Client: The target is an acetyltransferase from unclassified Caudoviricetes: MEDGTHEFKYESASCDVVIRKGVAKVLYVYSKHRGRGHAKGLLRRVTEWADENGLELTLTAQGYGGPVQTMLDQNQLIKFYESFGFERADDEGCMTHVEMIRRVA

The starting nanobody, numbered sequentially along its chain, is: QVQLVESGGGLVQPGGSLRLSCAASRSLRDFPLVGWYRQAPGKERESVASHTLTGRTFYADSVKGRFTISRDNAKNTVYLQMNSLKPEDTAVYYCTTQDEWGKRGSWGQGTQVTVSS

Co-folded model of the target and the binder:
Amino acid sequence: MEDGTHEFKYESASCDVVIRKGVAKVLYVYSKHRGRGHAKGLLRRVTEWADENGLELTLTAQGYGGPVQTMLDQNQLIKFYESFGFERADDEGCMTHVEMIRRVA
Amino acid sequence: QVQLVESGGGLVQPGGSLRLSCAASRSLRDFPLVGWYRQAPGKERESVASHTLTGRTFYADSVKGRFTISRDNAKNTVYLQMNSLKPEDTAVYYCTTQDEWGKRGSWGQGTQVTVSS
């Protein structure tokens, strides 16, 4: 997969995926109509696309202080990503910026 | 590394308008996000408006409908148009970028916006 930036959309949810040297970073996950499963559907599409292309996904779970506001607290946000196969990549326990990785399924 | 210079702040009456500018030393196309944060005295910094390279914009609920972020890639400049200003908008406003991995750069000095009768 070539380096670049891909935008994904599902219903009112969207994100960017930045690819560098076969590693993809999921950025700016947003849903305009929260609580309707739009972000869940978005992430399902992103993770399916990643698996089809052999891409490991990374992200930073940041529920507060980031450029995109979310209704989820930090714990809920981490659990949301975990439901798509993301795992914490840092054992140090930083609570405000949690690095997560999802390996190819 | 990028240098960011904020300008356009000042004293304005409630209901007034200001346009903030942020000049970047590198092409804005290098950054997947540019945006504005603000910090009022005794408060934490909060995101106000952001503009992604793919054209998406994000606004804090408190400014939605009143503030507009835009960018001019030819001038390497990001703008924040602030309309219908309220005293609670009083803060130091900071421009920022994020690299391709979402890591935020250093904060600059910011520009003071004061909304007072």

Consultant: All the structures and binding effects here are computed predictions, not measurements.

Client: Is T52K an upgrade over the starting design for binding?

Consultant: Yes, it's a predicted upgrade. In CDR2, T52 rests against the target's Y28, whereas lysine forms salt bridges with the target's E7 and D16. Matching that acidic patch probably outweighs the hydrogen bonds lost by the binder's T54 and R56. K52 carries forward.

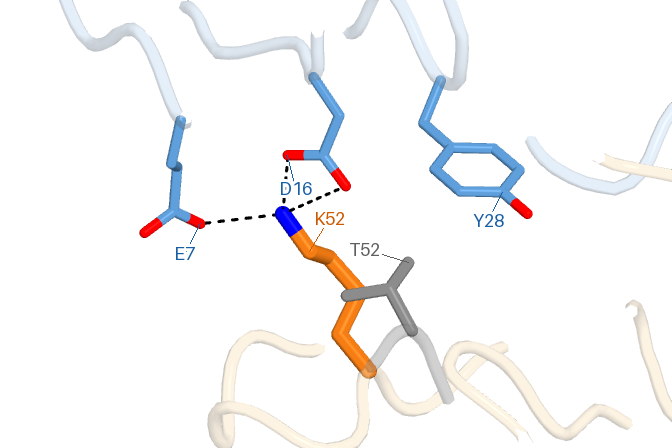
T52K is shown beside target E7, D16 and Y28, with the old side chain gray, the new one orange and target residues blue. These views use one predicted model apiece and draw its polar contacts as dashes; the text counts only contacts that most of the models share.

Client: Does L33I make this binder stickier?

Consultant: No, it's predicted to be far less sticky. L33 in CDR1 lies against the target's Y28 and P67, and with isoleucine the binder has no reliable placement. Branching closer to the backbone may spoil the fit. L33 stays.

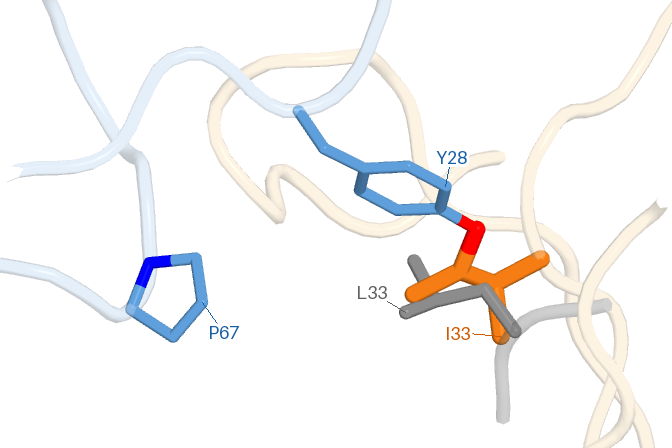
L33I is shown beside target Y28 and P67.

Client: What happens to binding with P32S and Q98E?

Consultant: It likely goes up. P32 in CDR1 has no consistent contact in the best design so far, while serine touches the target's Y28 and hydrogen-bonds to it. In CDR3, E98 keeps glutamine's hydrogen bond to Y28 but loses contact with the target's P67. Another polar partner for the tyrosine may help, though neither swap can take sole credit. Both carry forward.

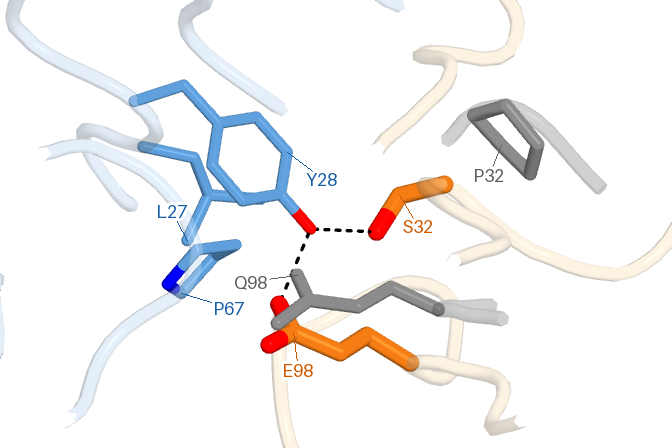
Q98E and P32S are shown near target L27, Y28 and P67.

Client: Does the design with S32P and W101L show enhanced affinity?

Consultant: No, predicted affinity is greatly diminished, and no dependable binding arrangement emerges. Proline removes the serine that bonds to the target's Y28. Leucine replaces a broad CDR3 ring lying against the target's R20, V23 and K25. Either loss could be responsible, and neither swap is kept.

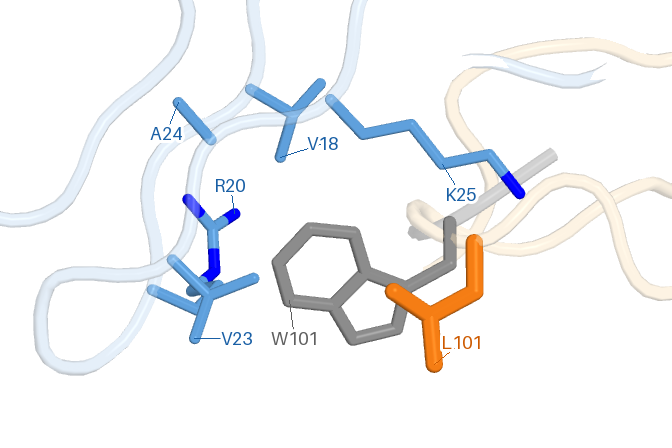
W101L is overlaid on the earlier design's pose near target V18, R20, V23, A24 and K25.

Client: Is F58W with W101L an upgrade over the best design so far?

Consultant: No, it's a large predicted downgrade, with the binder's position left uncertain. F58 in CDR2 sits against the target's Y30 and V68, where tryptophan may be too bulky. Suspicion also falls on W101L, shared with the previous design, but neither design isolates it. F58 and W101 remain.

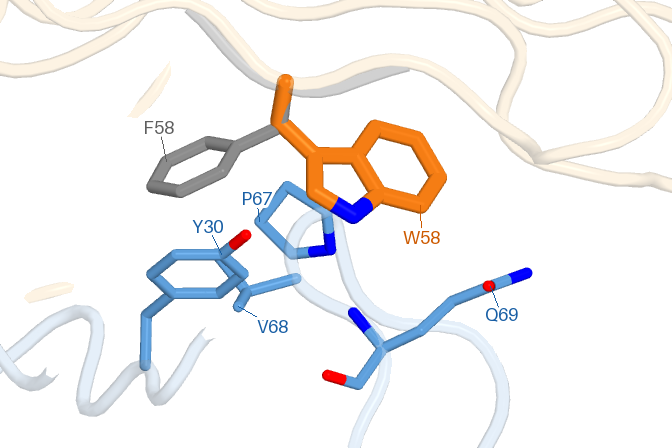
F58W is overlaid on the earlier design's pose near target Y30, P67, V68 and Q69.

Client: Does E100D make the binder stickier?

Consultant: No, it's modelled as about equally sticky. Either acid at this CDR3 position forms a salt bridge with the target's R20, so the shorter side chain appears to do much the same job. E100 stays.

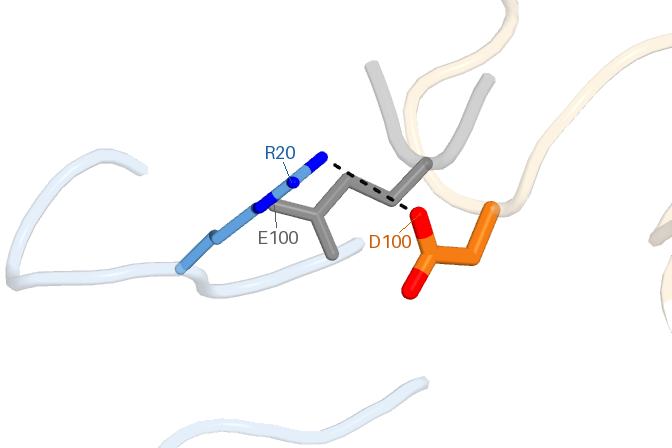
E100D is shown beside target R20.

Client: What happens to binding with S50I and R104Y?

Consultant: It likely drops sharply. S50 in CDR2 only grazes the target's P67, and R104 in CDR3 has no lasting target contact, yet the swaps leave no convincing complex. Isoleucine might crowd a tight spot, but the contacts don't explain the result. Both are dropped.

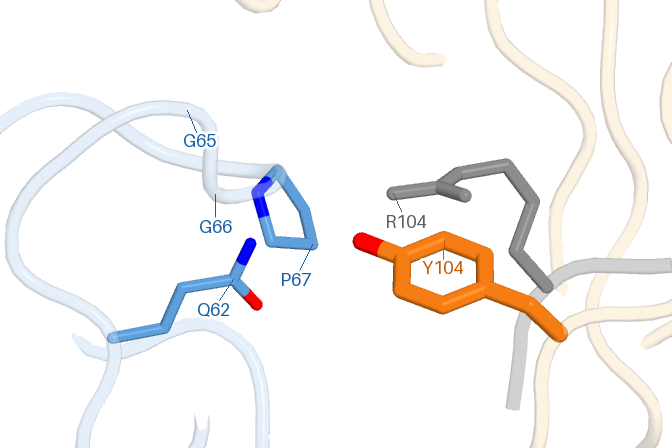
R104Y is shown with target Q62, G65, G66 and P67.

Client: Does the G102H design show enhanced affinity?

Consultant: No, computed affinity is greatly diminished. G102 in CDR3 brushes the target's L27 and Y28, and with histidine the binder can't be placed reliably. The loop may need glycine's small size or backbone freedom, so G102 remains.

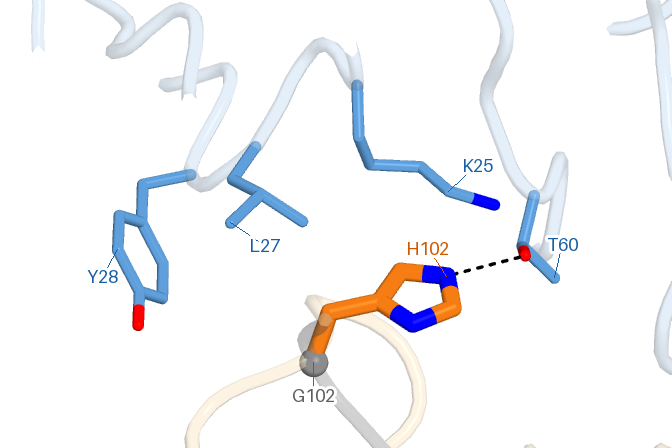
G102H is shown near target K25, L27, Y28 and T60.

Client: Is K52T with E98W an upgrade?

Consultant: Yes, it's an upgrade in the predictions. Position 52 gives up its salt bridges and only skims the target's D16 and Y28. Position 98 trades its hydrogen bond to Y28 for packing against the target's P67. Meanwhile, the binder's T54 regains its hydrogen bond to D16, and its framework E44 gains one to the target's Y64. Those gains may offset the losses, but this comparison can't separate the swaps. Both carry forward.

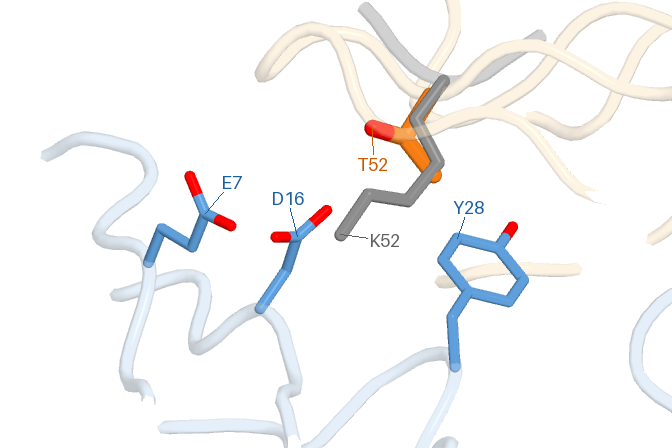
K52T is shown beside target E7, D16 and Y28.

Client: Do S32V and W98E make the binder stickier?

Consultant: No, it's expected to be less sticky. E98 recovers a hydrogen bond to the target's Y28, but position 32 loses its own, since valine has no hydroxyl. Valine touches the target's V18, L27 and Y28, while the binder's W101 loses contact with the target's V18 and R20, along with its backbone hydrogen bond to K25. The pair may unsettle that part of CDR3, and it isn't kept.

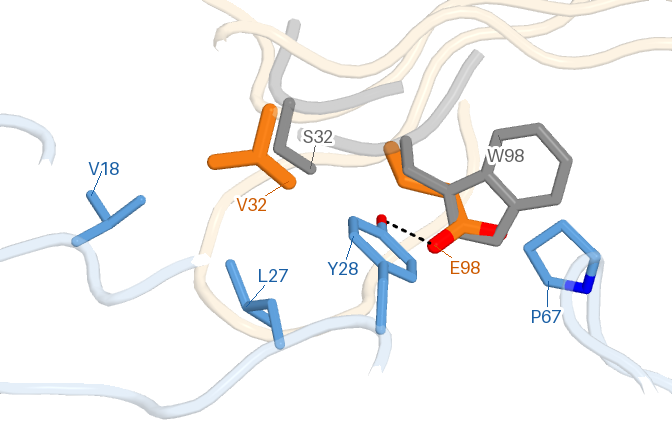
S32V and W98E are shown near target V18, L27, Y28 and P67.

Client: What happens to binding with W98E alone?

Consultant: It likely goes up. Tryptophan's contact with the target's P67 gives way to a glutamate that touches and hydrogen-bonds to the target's Y28, with the binder's S32 still in place. This becomes the best design so far.

It also clarifies earlier pairs. The previous design differs only by V32, so valine accounts for that decline. The design with S32, K52 and E98 also ranks below this one, so threonine is favored at 52 here, although lysine helps in the starting sequence. A swap's value can depend on the residues around it.

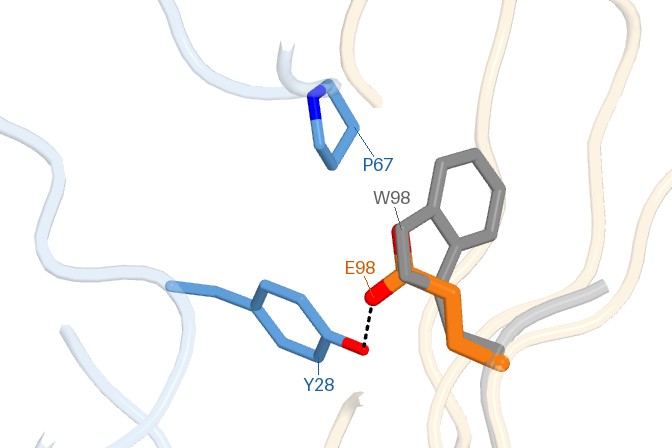
W98E is shown beside target Y28 and P67.

Client: Does R56Y give enhanced affinity over the best design so far?

Consultant: No, predicted affinity is sharply diminished. R56 in CDR2 forms a salt bridge with the target's D16 and hydrogen-bonds to its S14 and to the backbone at S14 and Y28. Tyrosine bonds to the target's E7 and touches K9 and S14, which apparently can't replace that charged network. R56 stays.

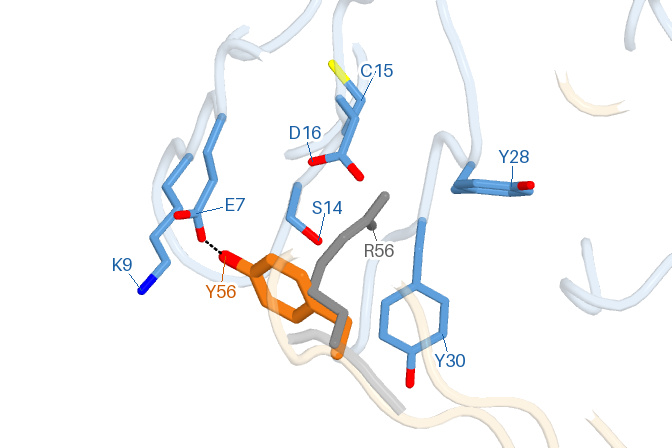
R56Y is shown among target E7, K9, S14, C15, D16, Y28 and Y30.

Client: Is T52I with R56E an upgrade?

Consultant: No, it's a steep predicted downgrade, with no trustworthy bound structure. Glutamate would bring negative charge toward the target's E7 and D16, where repulsion is plausible. Isoleucine also adds bulk where T52 meets the target's Y28, so the blame can't be assigned. Neither is kept.

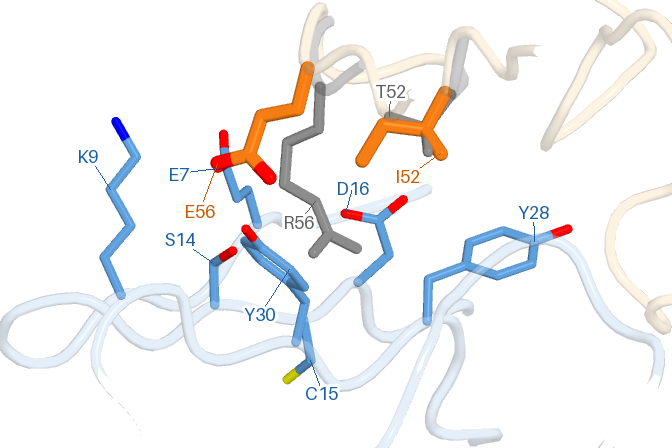
R56E and T52I are overlaid on the earlier design's pose near target residues including E7, S14, D16 and Y28.

Client: Does G102Y make the binder stickier?

Consultant: No, it's modelled as less sticky. Where glycine hardly reaches the target, tyrosine meets its L27, Y28, T60 and Q62 and bonds to the Y28 backbone. However, the binder's framework Y37 and E44 lose their hydrogen bonds to the target's G65 and Y64, and its F58 leaves Y28. The ring may gain local contacts by shifting the wider interface. G102 remains.

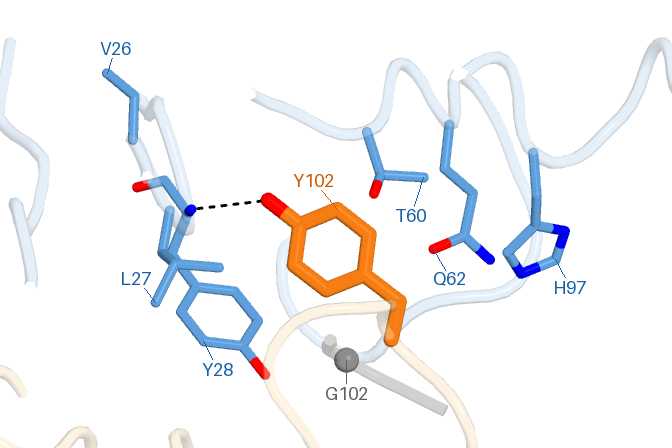
G102Y is shown near target L27, Y28, T60 and Q62, with the old binder overlaid on the new pose.

Client: What happens to binding in the R56K design?

Consultant: It likely stays put. Lysine lacks arginine's hydrogen bonds but forms salt bridges with the target's E7 and D16. Set beside the tyrosine result, this suggests that positive charge matters more than the exact bonding pattern. With no clear gain, R56 stays.

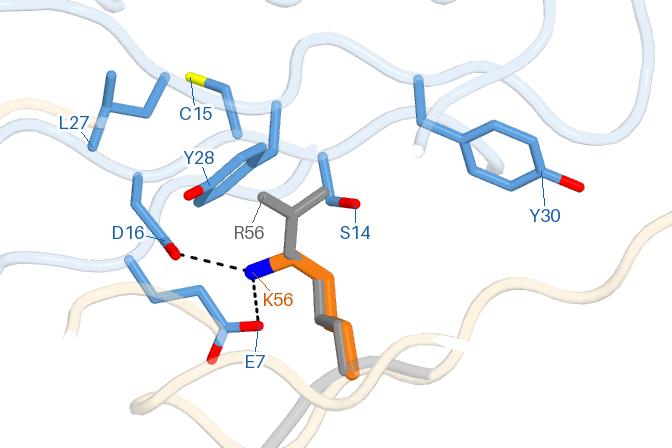
R56K is shown among target residues including E7, S14, D16 and Y28.

Client: Does the design with L33I and E100D show enhanced affinity?

Consultant: No, expected affinity is diminished. Isoleucine retains leucine's contacts with the target's Y28 and P67, and D100 forms a salt bridge with the target's R20, which E100 now only grazes. The binder's E44 loses its bond to the target's Y64, but the contacts explain little else. The earlier single swaps make L33I the likelier cause. Neither carries forward.

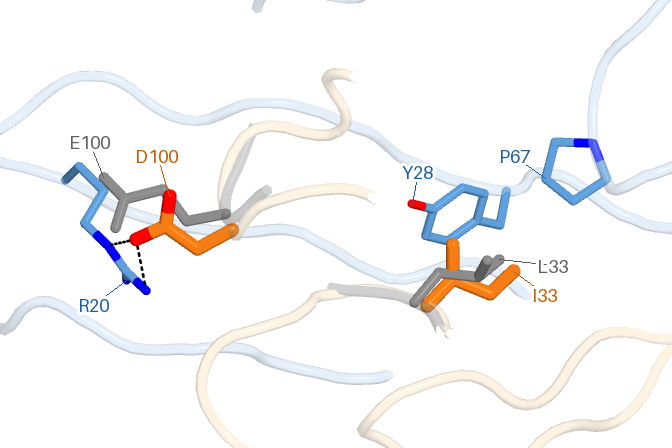
L33I and E100D are shown near target R20, Y28 and P67.

Client: Is L53F an upgrade?

Consultant: No, it's a predicted downgrade. Either side chain at this CDR2 position rests on the target's T5. With phenylalanine, the binder's T54 and W101 lose contact with the target's E7 and V18, respectively, and the binder's K64 approaches the target's R34, another positive charge. The larger ring may tilt the binder unfavorably. L53 stays.

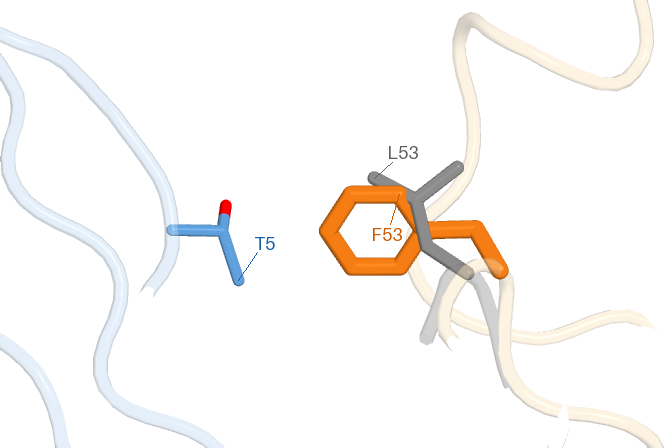
L53F is shown beside target T5.

Client: Do L33Y and E98R make the binder stickier?

Consultant: No, it's predicted to be much less sticky. Both new side chains touch the target's Y28 and P67, but position 98 no longer hydrogen-bonds to Y28. The framework bonds to the target's G65 and Y64 also disappear, and the binder's F58 leaves Y28. Extra bulk may push the surfaces out of register, though the swaps' separate effects are unknown. Both are dropped.

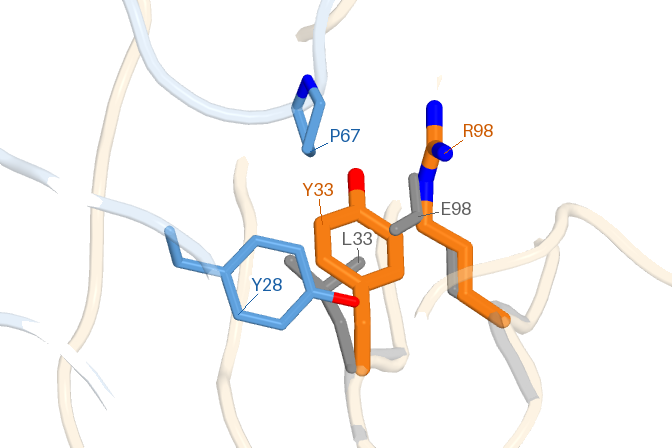
E98R and L33Y are shown beside target Y28 and P67.

Client: Which design is best overall?

Consultant: The one produced by W98E alone, which is predicted to bind far better than the start. Its only net swaps are P32S and Q98E: QVQLVESGGGLVQPGGSLRLSCAASRSLRDFSLVGWYRQAPGKERESVASHTLTGRTFYADSVKGRFTISRDNAKNTVYLQMNSLKPEDTAVYYCTTEDEWGKRGSWGQGTQVTVSS

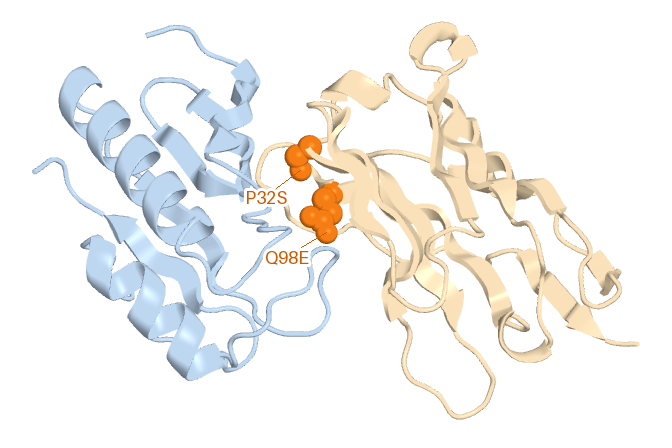
The final complex has the target in pale blue and the binder in pale orange, with the side chains changed by P32S and Q98E as orange spheres.

Client: What does this target want from a binder?

Consultant: The predictions favor surrounding the target's Y28 with both polar and hydrophobic partners. On the binder, serine at 32 and glutamate at 98 supply hydrogen bonds, while L33, T52 and F58 supply packing. The target's acidic E7 and D16 favor a positive side chain at binder position 56, either arginine or lysine, with T54 bonding to D16 alongside.

The favored design also lays W101 against the target's V18, R20 and K25, and keeps framework Y37 and E44 bonded to the target's G65 and Y64. The case for tryptophan at 101 and phenylalanine at 58 rests on paired swaps, so it is less certain.

In the binder, the predictions argue against removing the positive charge at 56, or placing valine at 32, isoleucine at 33, phenylalanine at 53 or an aromatic ring at 102. Larger side chains can add contacts nearby while costing others across the interface, so the predictions favor modest swaps that preserve the overall fit.